# Antibody Fv design against a Flavobacteriaceae RNA-binding protein

An asparagine just past a short glycine turn was the most distinctive residue of the target site, with acidic side chains close by and a hydrophobic helical surface to one side. The target was an RNA-binding protein, possibly a single domain of it, from an unclassified member of the Flavobacteriaceae. All structures and outcomes here were computed by structure prediction rather than measured.

Target: MSDEAKKIKSILGEFISKNALTDGIDSARIQESWRELMGENIDAYTKKISLQQDILVVKLTSSILRQELSYGKDKIIEMINESLGKDKVRDIRFV

Starting Fv: VH: EVQLLESGGGLVQPGGSLRLSCAASGFTFSTSEMSWVRQAPGKGLEWVSAILGVLGLKYYADSVKGRFTISRDNSKNTLYLQMNSLRDEDTAVYYCAKHQYRRERGLSDDWGQGTLVTVSS VL: DIQMTQSPSSLSASVGDRVTITCQASQDVSNRLNWYQQRPGKAPKLLIFEATNLQTGVPSRFSGSGSGTDFTFTISSLQPEDIATYYCQQNYDLVKTFGQGTKLEIK

Predicted starting complex, target first:
Amino acid sequence: MSDEAKKIKSILGEFISKNALTDGIDSARIQESWRELMGENIDAYTKKISLQQDILVVKLTSSILRQELSYGKDKIIEMINESLGKDKVRDIRFV
Amino acid sequence: EVQLLESGGGLVQPGGSLRLSCAASGFTFSTSEMSWVRQAPGKGLEWVSAILGVLGLKYYADSVKGRFTISRDNSKNTLYLQMNSLRDEDTAVYYCAKHQYRRERGLSDDWGQGTLVTVSS
Amino acid sequence: DIQMTQSPSSLSASVGDRVTITCQASQDVSNRLNWYQQRPGKAPKLLIFEATNLQTGVPSRFSGSGSGTDFTFTISSLQPEDIATYYCQQNYDLVKTFGQGTKLEIK
């Protein structure tokens, strides 16, 4: 493997590690603020939150809430991104 | 500094209608969870309805579903309860309440002093 | 709806006594359990939220414990101003429910 190929591999490794860490921090910040942003009732039905790159996956224990929150996705995305201070979340999947 | 003032209670015959109001101040109204809770004379507390956060989702106790409608007017900072097809068992003091979670303070919970609704022939 | 059953329905105790009230939910409500105090002629007042967290300004003689379906509310040393009816409330479901209440009187 050439010296130039080793440098490219190292730069890609650092980029991947930084992005994985940033995604983990953003996911944790969303989880910590979820109750305050969404309120007591929605938080009580929220089983799991995970960030898959730019898609937030939210597991809800209520099928009715999955439907109702899906109609309000754009507002929820706006609230989350304002809380993060950046345009991280592009879409939400309620499962 | 949070203030909730209920009004609109009174005497009404069975089958009649009333609209309760709750004038609110001292907090961000449009994003708060708010509810109506009632208490029949000499009885315990019964949750009636709530309107949730910025999305304004609405939920009702089975005993009032289809007859009562919760709503709010964010421009007036006022919560409403439209009560139709009233029954004797709807006789109660009706409380307006505000609920808010803040990470630094926990669950904030503020109540009005209530308004009496009497349903009687 | 989630049924909330309080015990006892009424209780008489002396100033200084330890008072214990229990609340049982018909299904798992995690820690989403509140305790309210209602003095005669007054609106309810939140004392404890999330089963164990004391609300700001509430005296430390009040405490709560439990999770899931079984919850306990305790007054470590009863005071005259604690005459009230106490309610548990589950805040887990979209449709909230209160226990039937426990009326506390001073002997």

Numbering is sequential along each chain. Antibody residues carry the prefix VH or VL, and residues without one belong to the target.

In the starting model, the asparagine, N41, was hydrogen bonded to VH E33 and VL K96, with VH L52 resting against it. VL R32 formed salt bridges with E40 and D43, and VL E50 formed one with R35. CDR-H2 covered the helix running through E68, G72, K75, I76 and M79, while CDR-L3 met Y45. This design served as the first lead.

Step 1. VH L55Y/L57F ranked worse than the starting design. In CDR-H2, VH L55 had lain against G72, K75 and I76, and VH L57 against E68. With two aromatic rings in their place, the Fv could not be positioned reliably on the target. A glycine lets a partner approach a helix closely, so the rings may have been too bulky, although either mutation could have been responsible. Both were dropped.

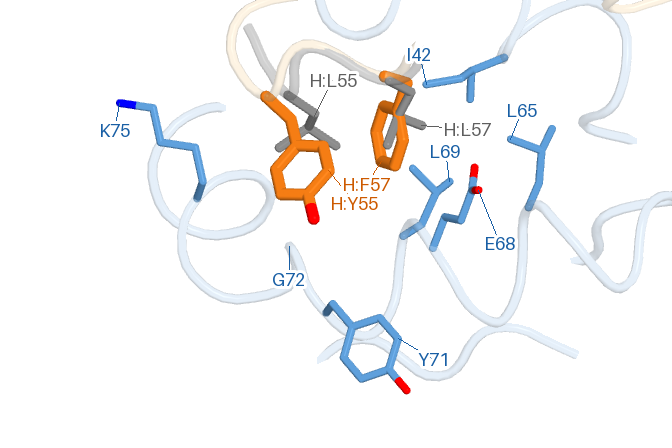
VH L55Y/L57F laid onto the earlier pose near E68, G72 and K75, with old side chains in gray, new ones in orange and target residues in blue. The close-ups each come from a single predicted structure, whose polar contacts are dashed; the text follows the consensus of the predictions, so the two can differ.

Step 2. VH E33D/R102K was predicted to boost binding and became the current lead. In CDR-H1, the shorter VH D33 kept the hydrogen bond to N41 but gave up the glutamate's contacts with G39 and E40. In CDR-H3, VH R102 had only grazed E36, whereas the lysine lay against it and formed a salt bridge. VH E104 also came near E36, an unfavorable pairing of like charges. Either a better fit at N41 or the new ion pair could have produced the gain.

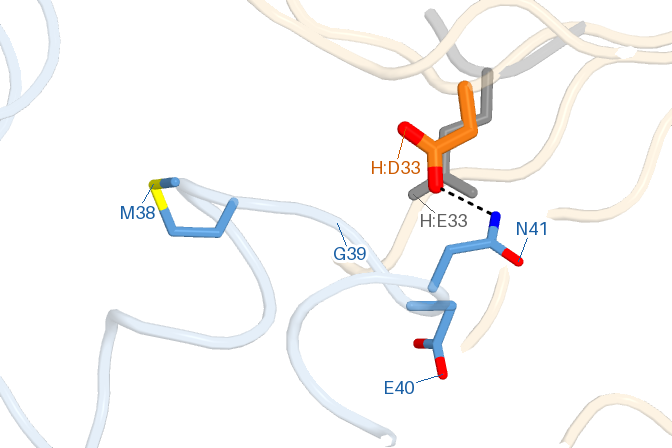
VH E33D beside target residues M38, G39, E40 and N41.

Step 3. VH V54A was predicted to be neutral. The valine, in CDR-H2, had touched K75 and M79. Alanine kept only M79 of those two but gained a backbone-to-backbone hydrogen bond with L37, while VH D33 settled against N41 and VH L52 reached I42. The closer approach may have offset the lost side-chain contact. The current lead kept its valine.

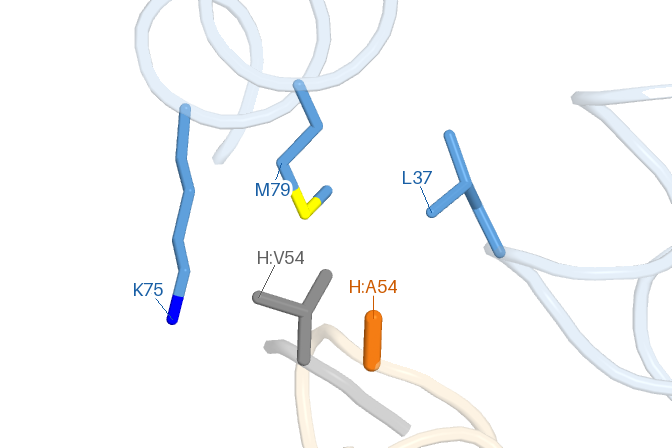
VH V54A with target residues L37, K75 and M79.

Step 4. VH D33N ranked far lower than the current lead and was discarded. The aspartate had hydrogen bonded to N41, and without it the prediction gave no dependable complex. Asparagine is almost the same size, but it is uncharged and replaces one acceptor oxygen with a donor group. This single mutation therefore suggested that the carboxylate itself mattered.

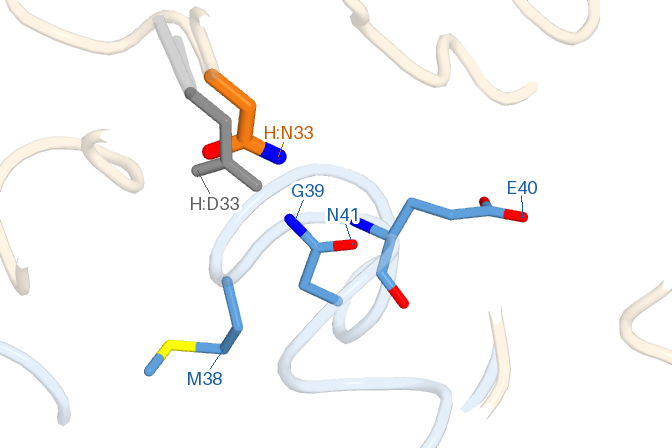
VH D33N next to the target segment from M38 to N41.

Step 5. VH D33E/VL N91T was predicted to be strongly deleterious, and neither mutation was kept. The pair lengthened the acid that bonded to N41 and put a branched side chain at a CDR-L3 position that had only brushed N41 and A44. No trustworthy pose emerged. Glutamate had been compatible with a pose in the starting design, so the threonine or the combination may have been at fault.

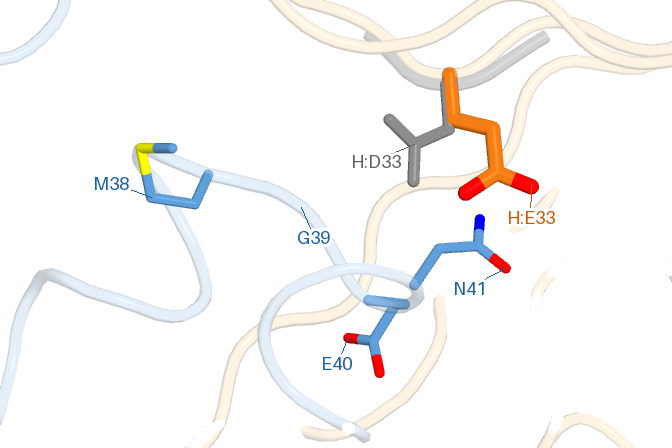
VH D33E superposed on the earlier pose, with M38, G39, E40 and N41.

Step 6. VH Y101L left the ranking about the same. The CDR-H3 tyrosine had spread across R35, E36 and E40, while leucine touched only E40. Elsewhere, VH L52 and VH L57 reached I42, VL N91 hydrogen bonded to E40, and VH E104 moved away from E36, but VH R103 lost a salt bridge with E32. These shifts apparently balanced out, suggesting that the ring was dispensable. The mutation was not carried forward.

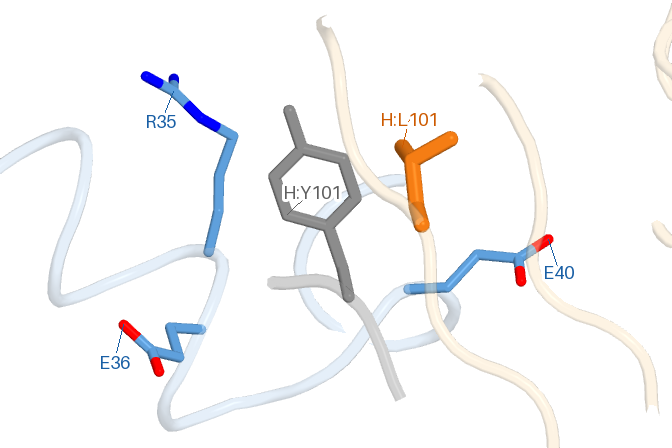
VH Y101L facing target residues R35, E36 and E40.

Step 7. VH D33Q/VL R32G was expected to hurt binding severely and was set aside. It removed both the carboxylate at N41 and the CDR-L1 arginine that had paired with E40 and D43 and rested on A44. The placement of the Fv became uncertain. Step 4 showed that an amide at VH 33 could be enough for such a loss, so the cost of removing the arginine remained unknown.

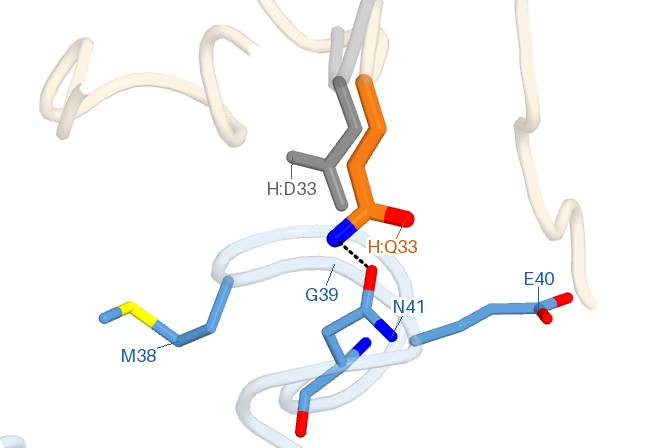
VH D33Q near M38, G39, E40 and N41 of the target.

Step 8. With VH L55K, the design ranked much worse. In the current lead, the leucine sat among L69, G72, K75 and I76, and the lysine variant had no convincing pose. Lysine probably suited this patch poorly because it brought a charge onto a largely nonpolar surface, next to the like charge of K75. The leucine stayed.

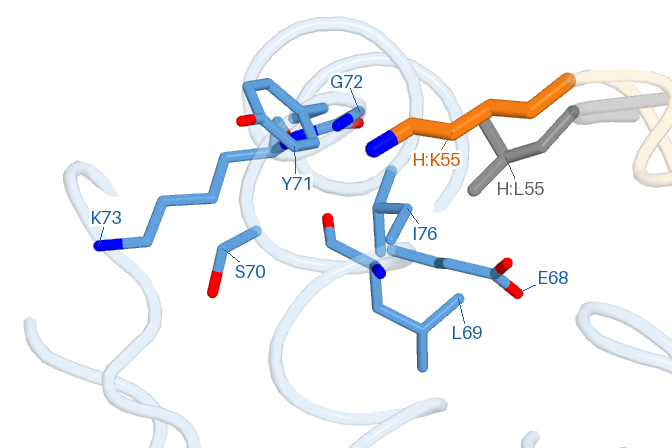
VH L55K placed on the earlier pose, with L69, G72, K73 and I76 among the target residues drawn.

Step 9. VL K96Y was predicted to diminish binding and was not adopted. The CDR-L3 tyrosine hydrogen bonded to N41, as the lysine had, and added packing against it, while VH E104 no longer approached E36. The contacts thus did not explain the drop. One possibility is that the positive charge was useful in a region containing both VH D33 and target E40.

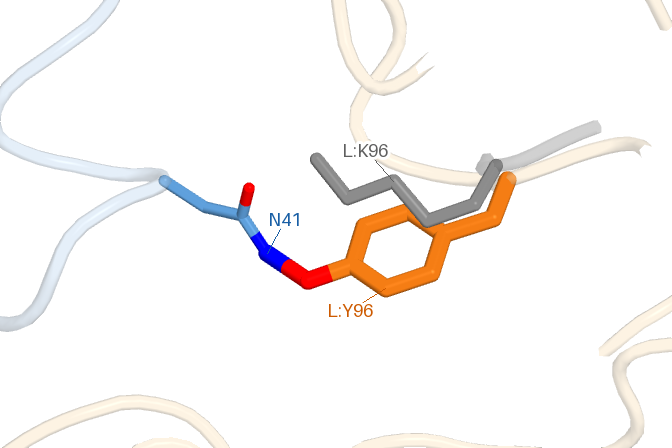
VL K96Y at target residue N41.

Step 10. VH K102N ranked level with the current lead, which was retained. The lysine's packing and salt bridge with E36 gave way to a hydrogen bond with the same residue, and the like-charge contact between VH E104 and E36 disappeared. A neutral polar side chain seemed to serve equally well, which made the salt bridge a less likely explanation for the gain in step 2.

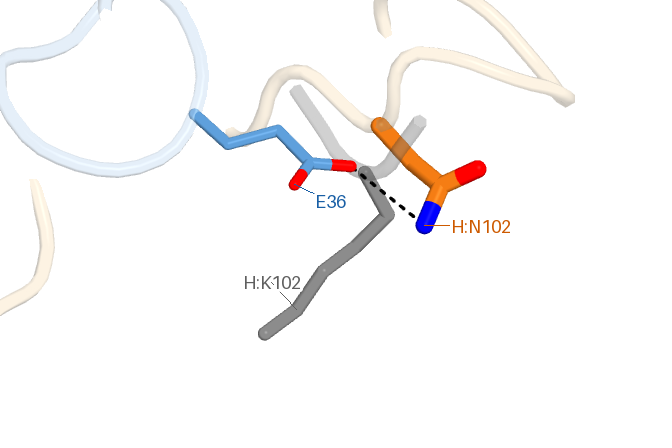
VH K102N at target residue E36.

Step 11. VL E50R/K96L was predicted to be highly deleterious and went no further. In CDR-L2, VL E50 had formed a salt bridge with R35 while lying near the like charge of E40. Arginine reversed both charge relationships, and leucine at VL 96 could not hydrogen bond to N41. The model found no reliable arrangement of the complex, and the two effects could not be separated.

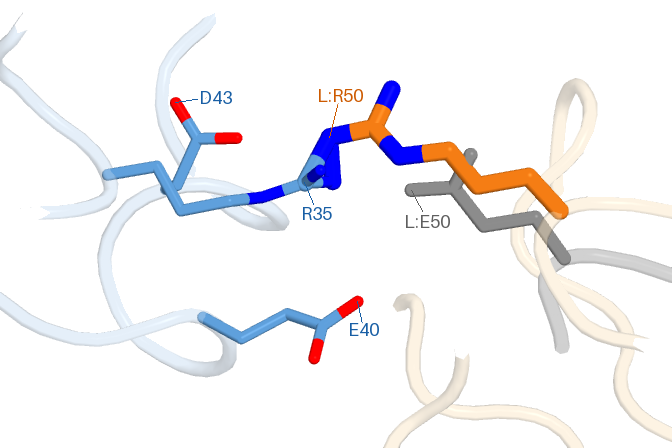
VL E50R with target residues R35, E40 and D43.

Step 12. VH L52Y/H99N ranked higher and took over as the current lead. The CDR-H2 leucine had contacted N41 alone, whereas the tyrosine covered both N41 and I42. VH D33 also packed against N41 and VL L94 reached I42, while VL R32 left A44 and VH E104 drew away from E36. Fuller burial of N41 and I42 was a plausible cause. Neither residue at VH 99 made steady contact with the target, but an indirect effect on CDR-H3 could not be excluded.

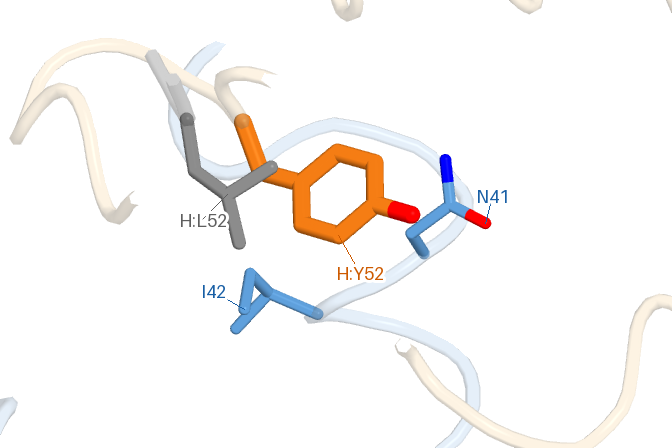
VH L52Y against target residues N41 and I42.

Step 13. VH V54A, tried again on the new lead, was predicted to be beneficial and was carried forward. Valine and alanine both made the backbone hydrogen bond with L37 and both touched L37 and M79, so the differences lay elsewhere. VH L57 gained I42 and VH K102 gained E40, while VH T31 lost L37 and VH L55 lost L69. The smaller side chain may have let the Fv settle toward E40 and I42. Since the same mutation was neutral in step 3, its value appeared to depend on VH L52Y/H99N.

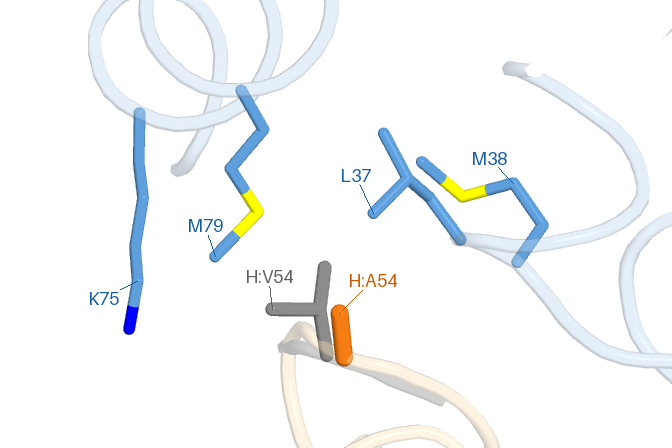
VH V54A with L37, M38, K75 and M79 of the target.

Step 14. VH D33F/VL L94E fell far lower in the ranking and was rejected. By then, VH D33 lay against G39 and N41 and hydrogen bonded to the backbone of E40 and N41, as well as to the N41 side chain. VL L94 touched N41, I42 and Y45. No credible pose survived the swap. Either mutation could have been damaging, as phenylalanine cannot reproduce those hydrogen bonds and glutamate put a charge against nonpolar side chains.

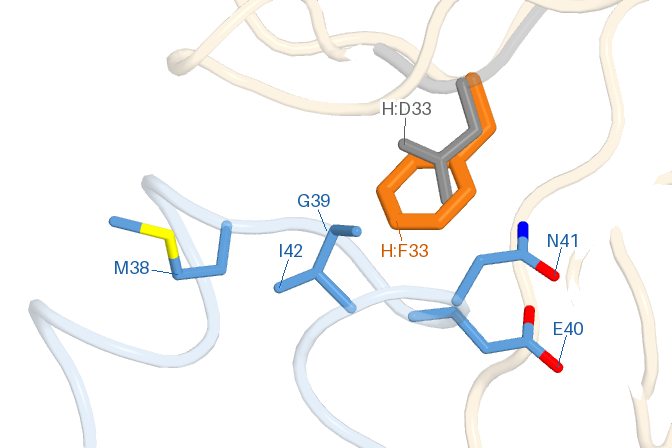
VH D33F overlaid on the earlier pose, beside the target segment from M38 to I42.

Step 15. VH A54V/VL R32M was expected to hurt binding, so the current lead stood. Valine kept the contacts with L37 and M79 and added packing and a backbone hydrogen bond with E36. Methionine lost the arginine's salt bridge with E40 and made no lasting contact of its own. Because the valine undid step 13, it probably explained at least part of the decline, and the missing salt bridge may have added to it.

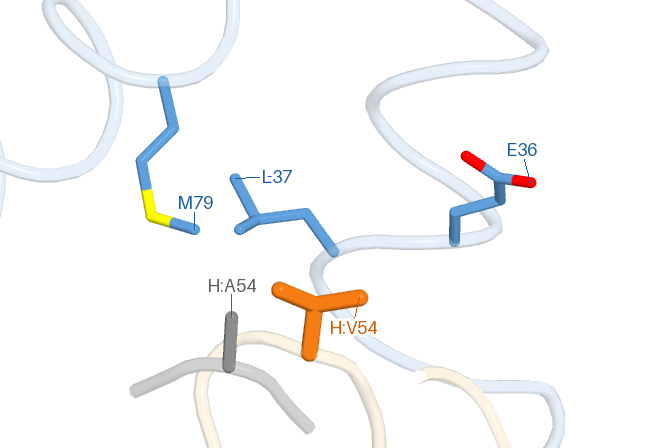
VH A54V near target residues E36, L37 and M79.

The best design overall came from step 13 and carried VH E33D/L52Y/V54A/H99N/R102K, with VL unchanged. It ranked far better than the starting Fv, and its interface was predicted with confidence.

Final Fv: VH: EVQLLESGGGLVQPGGSLRLSCAASGFTFSTSDMSWVRQAPGKGLEWVSAIYGALGLKYYADSVKGRFTISRDNSKNTLYLQMNSLRDEDTAVYYCAKNQYKRERGLSDDWGQGTLVTVSS VL: DIQMTQSPSSLSASVGDRVTITCQASQDVSNRLNWYQQRPGKAPKLLIFEATNLQTGVPSRFSGSGSGTDFTFTISSLQPEDIATYYCQQNYDLVKTFGQGTKLEIK

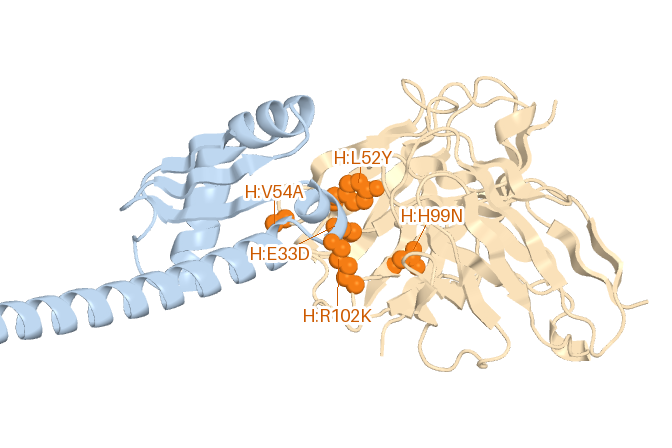
The whole final complex, with the target in pale blue, the Fv in pale orange and side chains that differ from the start as orange spheres.

For this target, the predictions favored a binder built around the stretch from G39 to I42. They preferred a short carboxylate at VH 33, bonded to N41 and the adjacent backbone, with lysine at VL 96 as a second partner for N41. The best model covered N41 and I42 with tyrosine at VH 52 and leucine at VL 94, the latter also meeting Y45. On the neighboring helical surface, the predictions favored leucine at VH 55 against K75 and I76 and, once VH L52Y/H99N was present, a small alanine at VH 54 against L37 and M79. VL R32 paired with E40 and VH Y59 bonded to E68, although neither was tested alone. VH 101 and VH 102 each tolerated a different side chain.

The clearest changes to avoid were a neutral amide at VH 33, lysine at VH 55 and tyrosine at VL 96. Aromatic rings at VH 55 and VH 57, charge reversal at VL 50, an acid at VL 94, threonine at VL 91 and loss of VL R32 also accompanied lower rankings, but only within paired mutations.